User: Which surface of the target does this 82-residue minibinder cover? The target is a DUF1801 domain-containing protein from a Chloroflexota bacterium.

Target: MANTKTGDPAVDTFLKGYAPPVREIAVKTREVILSVFPGATEKVFPGWKVIQYSAGAGREDVFAVISLQKERVNLGLANGAGLPDPEGLLEGTGQGIRHVKLTSPEAASAPAVRVLVQGALTATKNGS

Starting binder: QIIDNEDYIGVIEEDGKAYLVFKDENGNIIDRILITPDYPMDVEYDEDDNSYLIIEIDGITYRVFIPDDQISLLFFLFLLKQ

The predicted pose of the binder on its target:
């Protein structure tokens, strides 16, 4: 059985709007983010179809966003433009924000994804 | 009234600001409106997972195609205001 629930009522309610394969990707991506920073502040924005992860109370403290789509997750990363990306996972053209396209729970579990999440958190905490 | 023509409207980012832009037949920007956080906004994905920003400005609703999965960029620009 695919893992499609988190135990957090707000997150699970939001994820019920998505097909089980996408829910599984989102749950795994969430696990990876929280494995990097268990104390992250998590907030669901249903209209934007995202889950926000912050290292503090300010807008500068947001380091990651799970963006839910019909058949995939886009993992948005603050300061992504400045991160080492030897496997070429980062996409995007903004000044600093990048994202990783995740089409399976296995993709979300890749060690390189966790490294990018850690890099985004570190850059966000250092204000660099 | 919903304005929904991908060839004639778009969103761009310049210097940390987002603009709703209006285009001619050749794709040239002919006008722009600064998007502020006070405008009602929503996100929609179609059957092919194309991304759209739904934004209401002065009673007019625009459904704007957002290429290359740039929803995260727009979110960071607007919904991080706390």
């Amino acid at each position: 059985m695919a893992n499609t629930k988190t135990g957090d009522p707000a997150v699970d309610t939001f994820l019920k709007g998505y097909a089980p394969p996408v829910r599984e990707i989102a749950v795994k991506t969430r696990e990876v983010i929280l494995s990097v920073f268990p104390g992250a502040t998590e907030k669901v924005f249903p209209g934007w179809k995202v889950i926000q992860y912050s290292a503090g109370a300010g807008r500068e403290d947001v380091f990651a966003v799970i963006s839910l789509q019909k058949e995939r997750v886009n993992l948005g990363l603050a300061n992504g433009a400045g991160l080492p990306d030897p496997e070429g996972l980062l996409e995007g053209t903004g000044q600093g924000i990048r994202h990783v396209k995740l089409t399976s729970p296995e993709a979300a579990s890749a060690p390189a994804v966790r490294v990018l999440v850690q890099g985004a958190l570190t850059a966000t905490k250092n204000g660099s | 009234q919903i304005i929904d023509n991908e060839d004639y409207i778009g969103v761009i980012e310049e210097d940390g600001k987002a603009y709703l832009v209006f285009k001619d037949e050749n794709g040239n920007i002919i006008d722009r409106i600064l998007i502020t956080p006070d405008y009602p906004m929503d996100v929609e994905y179609d059957e092919d997972d194309n991304s759209y920003l739904i934004i209401e400005i002065d009673g007019i609703t625009y459904r704007v195609f957002i290429p290359d999965d740039q929803i995260s960029l727009l979110f960071f620009l607007f919904l991080l205001k706390q």

Expert: It covers a largely hydrophobic patch formed by target F45, W48, V50, V62, V65 and I97, with a polar border that includes K49, Q69, R72 and K101. The binder lays its helix on the patch and runs its fourth strand alongside target G47 to K49. All structures and effects on binding here are a model's presumably reasonable guesses, not measurements.

User: The starting design is our baseline. If M41I/F75V were adopted, would it be worth keeping?

Expert: No, predicted binding declines. In the baseline, binder M41 rests on target W48, and binder F75 nestles among target F45, W48, V50, Q52 and V65. The variant cannot be placed reliably. Valine may be too small to replace the ring, though either change could be responsible.

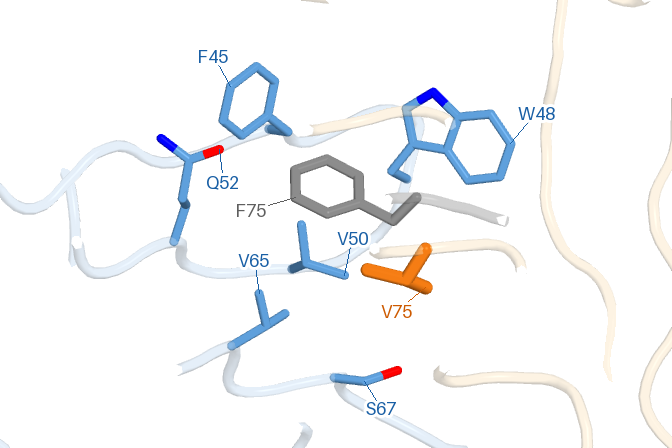
F75V, with the old side chain gray, the new one orange, and target F45, W48, V50, Q52 and V65 blue. The close-ups each come from a single predicted structure, whose polar contacts are dashed; the text follows the consensus of the predictions, so the two can differ.

User: Weaker or stronger: the binder with L53K/D69E?

Expert: Much weaker, by prediction. Binder L53 lies against target W48, while binder D69 hydrogen-bonds to target Q69 and forms salt bridges with R72 and K101. The new contacts are uncertain. Glutamate keeps the charge, so suspicion leans toward lysine replacing a hydrophobic contact.

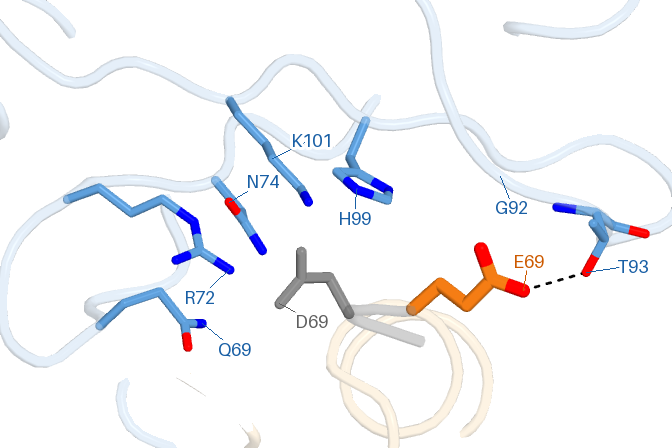
D69E near target Q69, R72 and K101.

User: Assess whether Q70H/S72M/K81D damages binding.

Expert: It does; modelled binding suffers. Originally, binder Q70 hydrogen-bonds to target T93, while helix residues S72 and K81 graze target G76/I97 and R59, respectively. No dependable complex emerges afterward, so the contacts cannot identify the cause.

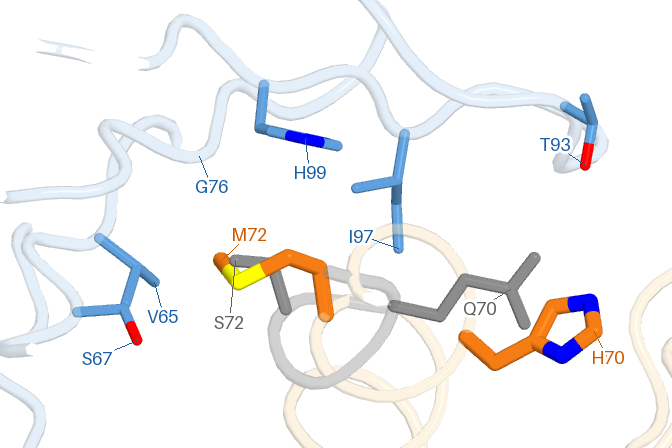
S72M and Q70H with target G76, T93, I97 and H99.

User: Does G16D/D69M/F76L give better affinity than the baseline has?

Expert: No, far poorer predicted affinity. Binder G16 only brushes target Q95, but binder F76 sits against target V62, V65, A78 and I97. The changes shrink that helix side chain and move an acid from one loop to another. With the variant's placement unclear, their effects cannot be separated.

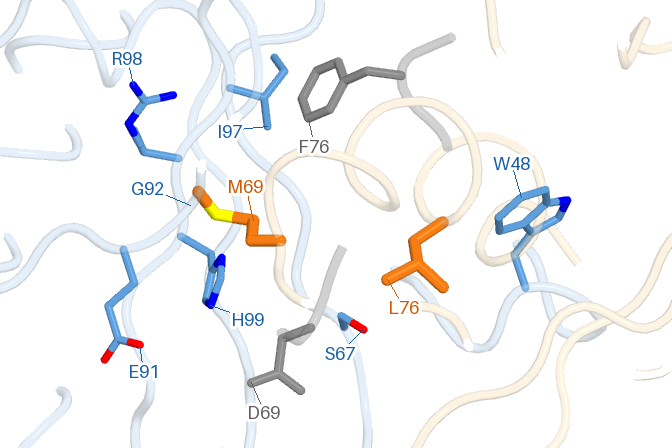
F76L and D69M, laid onto the earlier pose, with target W48, G92, I97 and H99.

User: Would E47R/F75G/Q82E be worth keeping?

Expert: No, computed binding falls sharply. Binder E47 hardly reaches target K70, and binder Q82 has no lasting partner. Glycine strips away the F75 ring that covers the hydrophobic patch, making it the likeliest cause, though there is no trustworthy new structure to confirm that.

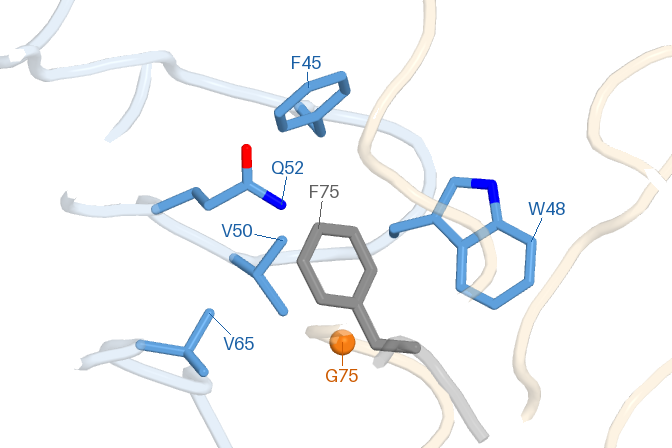
F75G beside target F45, W48, V50, Q52 and V65.

User: Is the binder weaker or stronger with D69Y/L80D/K81E?

Expert: Weaker, the model suggests. At the end of the binder's helix, L80 leans on target R59 and K81 skims it. Acids might seem suited to an arginine, but the variant finds no clear binding mode. It also loses the charge of binder D69, so blame stays open.

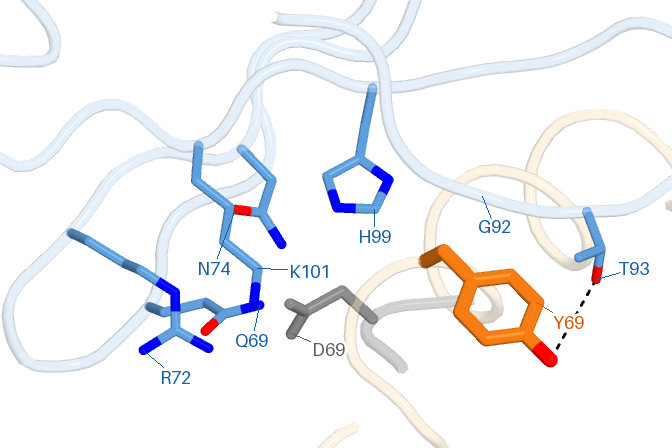
D69Y with target Q69, R72, H99 and K101.

User: Assess whether V43L/I71R harms binding.

Expert: It doesn't; predicted binding is stable, and the baseline stays. Both binder positions keep touching target W48. Binder R71 also reaches target K49 and hydrogen-bonds to S67 and the backbone of W48 and L68. However, binder L43 lacks valine's backbone bonds to target G47 and K49, and binder Y45 loses its bond to target S67. Gains and losses may cancel.

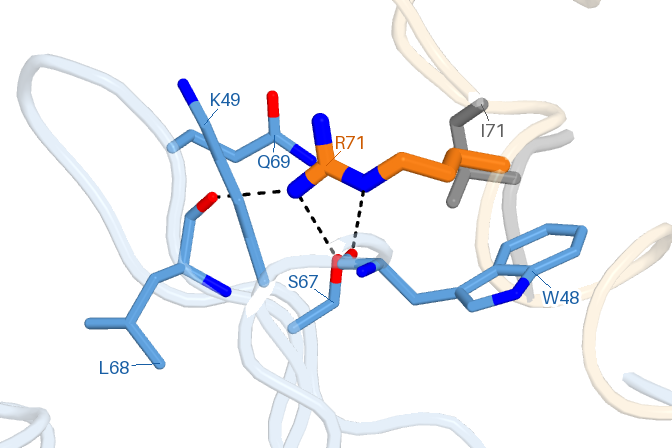
I71R among target W48, K49, S67 and L68.

User: Does D68S/F75D improve on the baseline's affinity?

Expert: No, expected affinity is far poorer. Binder D68 makes only glancing contact with target H99, whereas F75D puts a charge where a ring meets hydrophobic surface. The resulting arrangement is unresolved, but burying a carboxylate there would plausibly be costly.

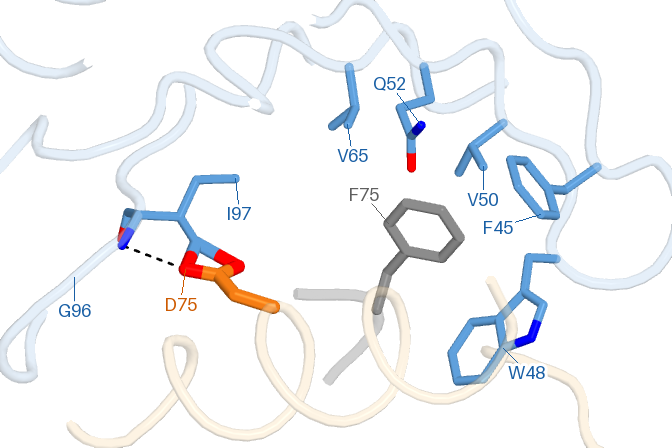
F75D with target F45, W48, V50, V65 and I97.

User: If D15L/D68T/L80D were adopted, would it deserve to stay?

Expert: No, modelled binding declines. Binder loop residues D15 and D68 lightly touch target Q95 and H99, respectively, and the variant has no reliable fit. Losing binder L80's packing against target R59 may matter, since both rounds with L80D fare worse, but neither isolates it.

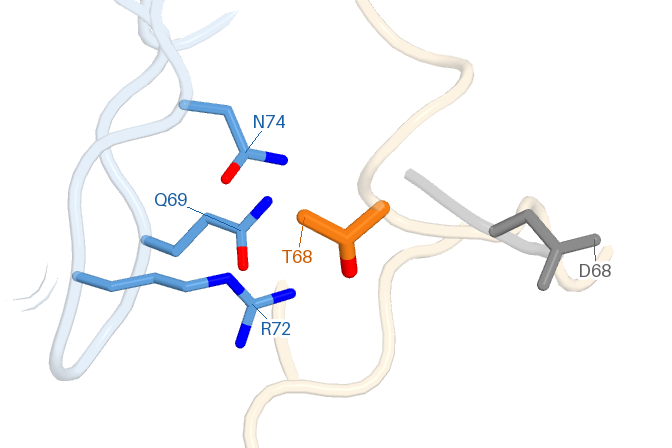
D68T, laid onto the earlier pose, near target Q69, R72 and N74.

User: Weaker or stronger with M41F/V43I/L74I?

Expert: Weaker, as computed. Binder M41, V43 and L74 all gather around target W48. Their replacements remain hydrophobic, yet the model cannot settle on a complex, which suggests that shape matters around this tryptophan.

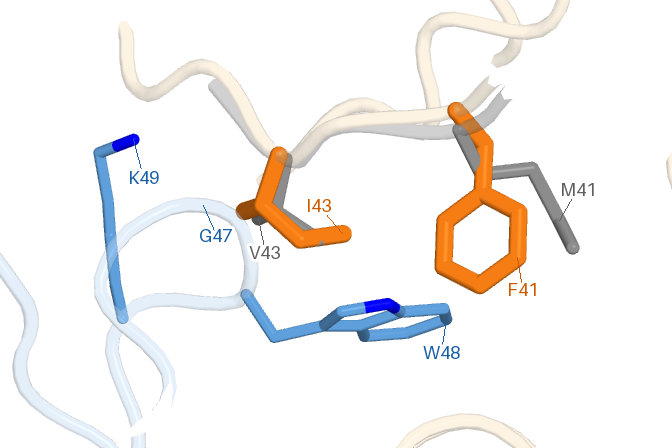
V43I and M41F, laid onto the earlier pose, beside target G47, W48 and K49.

User: Assess whether D69Y/K81D hurts binding.

Expert: It does; binding is predicted to suffer. Tyrosine cannot reproduce binder D69's salt bridges to target R72 and K101, and K81D reverses a charge near target R59. Without a credible new pose, neither can be singled out.

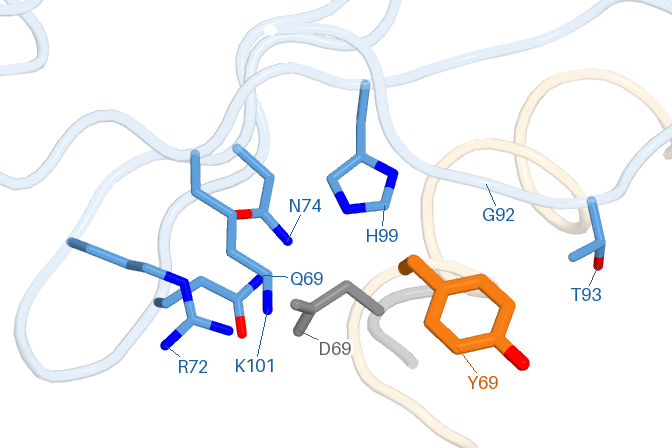
D69Y near target Q69, R72, N74 and K101.

User: Does V43K/D69V offer better affinity than the baseline?

Expert: No, computed affinity is much poorer. Binder V43 holds its strand against target G47 to K49 through packing and backbone bonds. The variant's contacts are undetermined. Since leucine is tolerated there alongside I71R, lysine's charge may be unwelcome, though D69V could contribute.

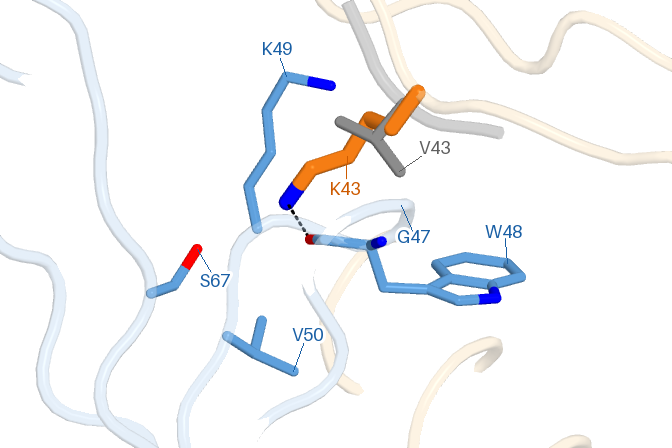
V43K beside target G47, W48 and K49.

User: Would adopting D42H/Y45T be worthwhile?

Expert: Not especially; predicted binding barely changes, so it is not kept. Binder H42 still meets target G47 but loses aspartate's salt bridge to K49. Binder Y45 lies along target K49 and Q69 and bonds to S67, whereas the shorter threonine just grazes K49. Binder V43's backbone bond to target K49 also goes. The contacts don't explain why this costs so little.

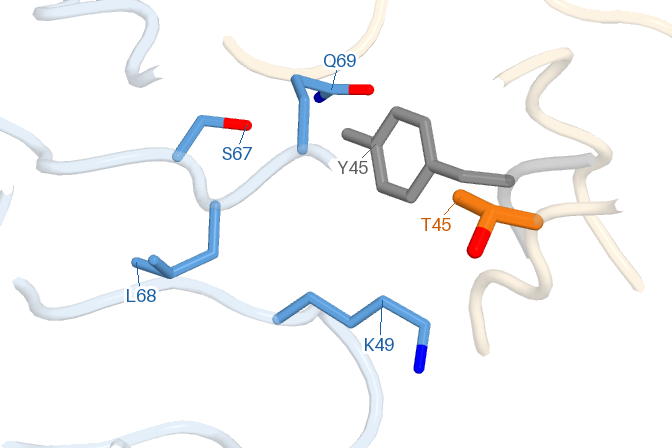
Y45T with target K49, S67 and Q69.

User: Weaker or stronger: the binder carrying Y45F/D69F?

Expert: Neither, by prediction, so the baseline stands. Binder F45 keeps the packing against target K49 and Q69 but has no hydroxyl for S67. Binder F69 trades aspartate's polar contacts for packing against target H99. The D69 salt bridges therefore look replaceable, which cautions against blaming earlier declines on their loss alone.

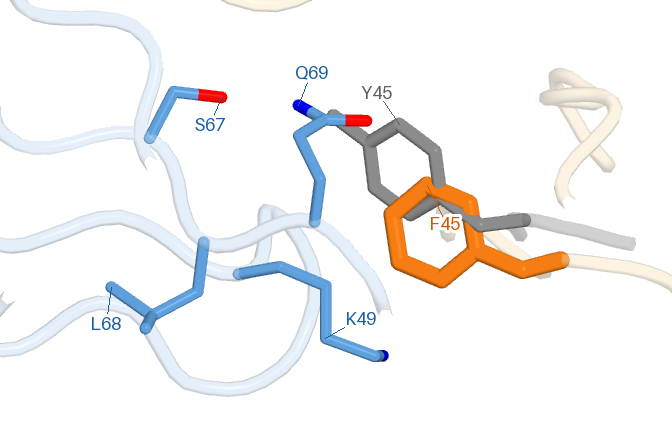
Y45F with target K49, S67 and Q69.

User: Assess whether D49G/D69P damages binding.

Expert: It does; modelled binding suffers badly. Binder D49, on the fifth strand, contacts target Q69, bonds to the K70 backbone and pairs with R72. Glycine removes that side chain, and proline may distort the loop before the binder's helix. Both explanations are tentative, as the variant has no convincing placement.

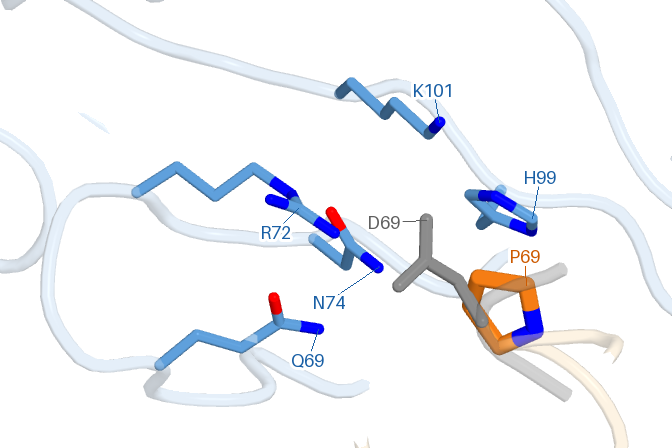
D69P, laid onto the earlier pose, near target Q69, R72 and K101.

User: Does G16A/S72D give better affinity than the baseline has?

Expert: Yes, far better predicted affinity, and it becomes the baseline. Binder A16, like glycine, only brushes target Q95. Where serine skims target G76 and I97, binder D72 sits against target G92 and hydrogen-bonds to H99 and the T93 backbone.

The whole binder shifts. Its D49 gains bonds to target Q69 but loses the R72 salt bridge, and its I71 meets target H99. Binder L74 and F75 leave target W48 and F45, respectively. The new polar contacts may favor this seating, but neither change is tested alone.

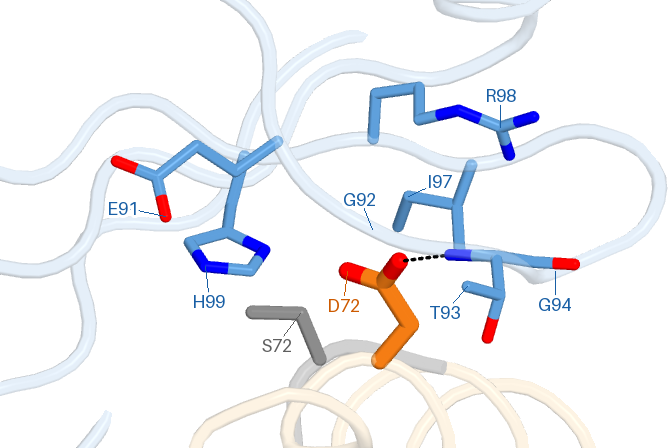
S72D, with the old binder laid onto the new pose, near target G92, T93 and H99.

User: If D15T/M41L were added to that baseline, would it be worth keeping?

Expert: No, expected binding declines. Binder T15 loses a faint contact with target Q95, and binder L41 lacks methionine's hold on target W48. The pose moves, bringing binder I35, P37 and D42 to target W48, F45 and K49, respectively. Meanwhile, binder Y45 leaves target K49, and binder D49 loses its bonds to target Q69. Methionine's flexible reach may suit the tryptophan better.

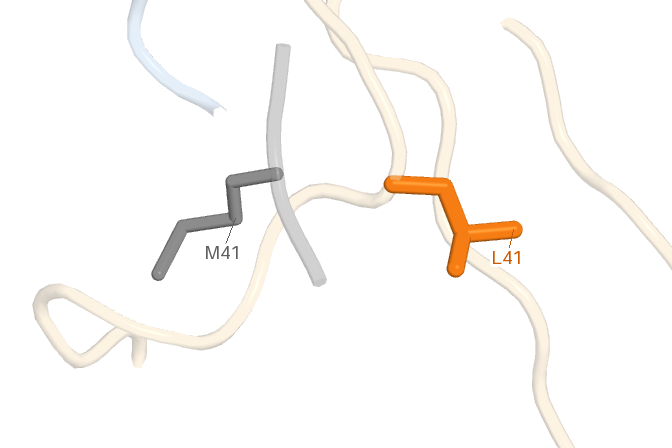
M41L, with the old binder laid onto the new pose and no target residue close enough to draw.

User: Weaker or stronger with D49L/D69L/L79F?

Expert: Far weaker, in the prediction. Binder L49 touches target K70 and E71 but loses aspartate's hydrogen bonds to their backbone and to Q69. Binder position 69 barely reaches target T93 either way. Binder F79 extends leucine's contact with target V62 and I97 to V65 and A78, and binder S51 gains a bond to target Q69. The lost polar network plausibly outweighs these gains.

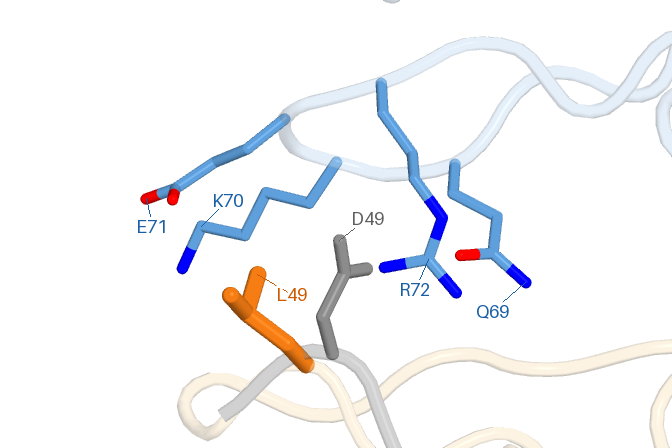
D49L beside target Q69, K70, E71 and R72.

User: Assess whether A16G/D72S/F76Y damages binding.

Expert: It doesn't; predicted binding improves, making this the baseline. Binder G16 still grazes target Q95. Binder S72 gives up aspartate's contacts with target G92 and T93 to lie against I97, R98 and H99, with a backbone bond to H99. Binder Y76 brushes target I97, where F76 in the previous baseline has no steady partner.

Elsewhere, binder E13 gains contacts with target G94 and Q95, and binder D42 pairs with target K49. Binder V43 and D49 lose hydrogen bonds to target G47 and Q69, respectively.

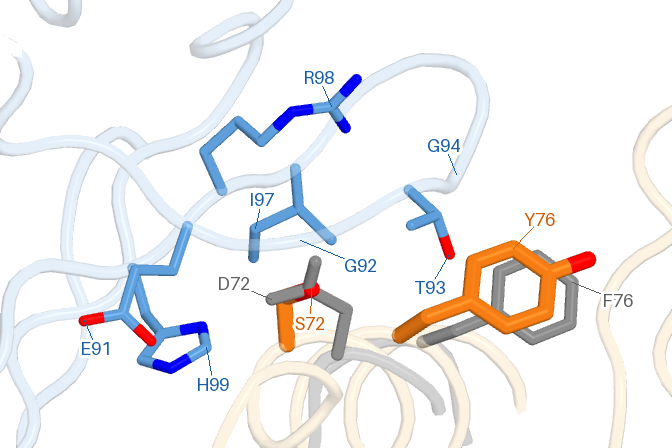
D72S and F76Y with target G92, T93, I97, R98 and H99.

User: Which design is best overall?

Expert: The one from that round: QIIDNEDYIGVIEEDGKAYLVFKDENGNIIDRILITPDYPMDVEYDEDDNSYLIIEIDGITYRVFIPDDQISLLFYLFLLKQ

Because positions 16 and 72 revert, it differs from the start only by F76Y, yet its predicted binding is far better and its interface is confidently modelled. That comparison isolates the tyrosine, although its slight direct contact doesn't explain the gain. Its hydroxyl may favor a different seating of the helix, in which binder F78 takes over the patch first occupied by F75.

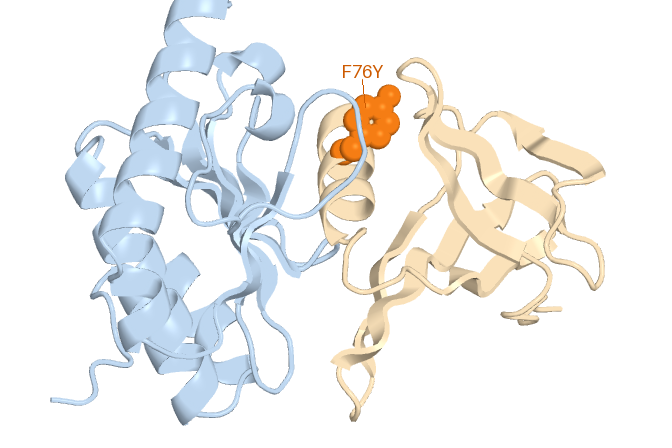
The final complex, with the target pale blue, the binder pale orange and the F76Y side chain as orange spheres.

User: What does this target want from a binder?

Expert: The predictions favor a helix with large hydrophobic side chains: binder F75 against target V50, V65, I97 and H99, binder F78 against target F45 and W48, and binder L79 against target V62. They prefer tyrosine to phenylalanine at binder position 76, with a small serine at 72 beside target H99. Target W48 also draws nonpolar contacts from binder M41, V43 and L77.

At the polar border, the favored design uses acids, with binder D49 bonding along target Q69 to R72 and binder D68 pairing with target R72 and K101. Binder positions 42, 45 and 69 tolerate some substitutions, at least in the starting design.

Although the evidence comes from combined changes, the predictions argue against shrinking or charging binder F75, removing the D49 carboxylate, replacing M41, putting lysine at 43 or 53, or placing acids at 80 and 81.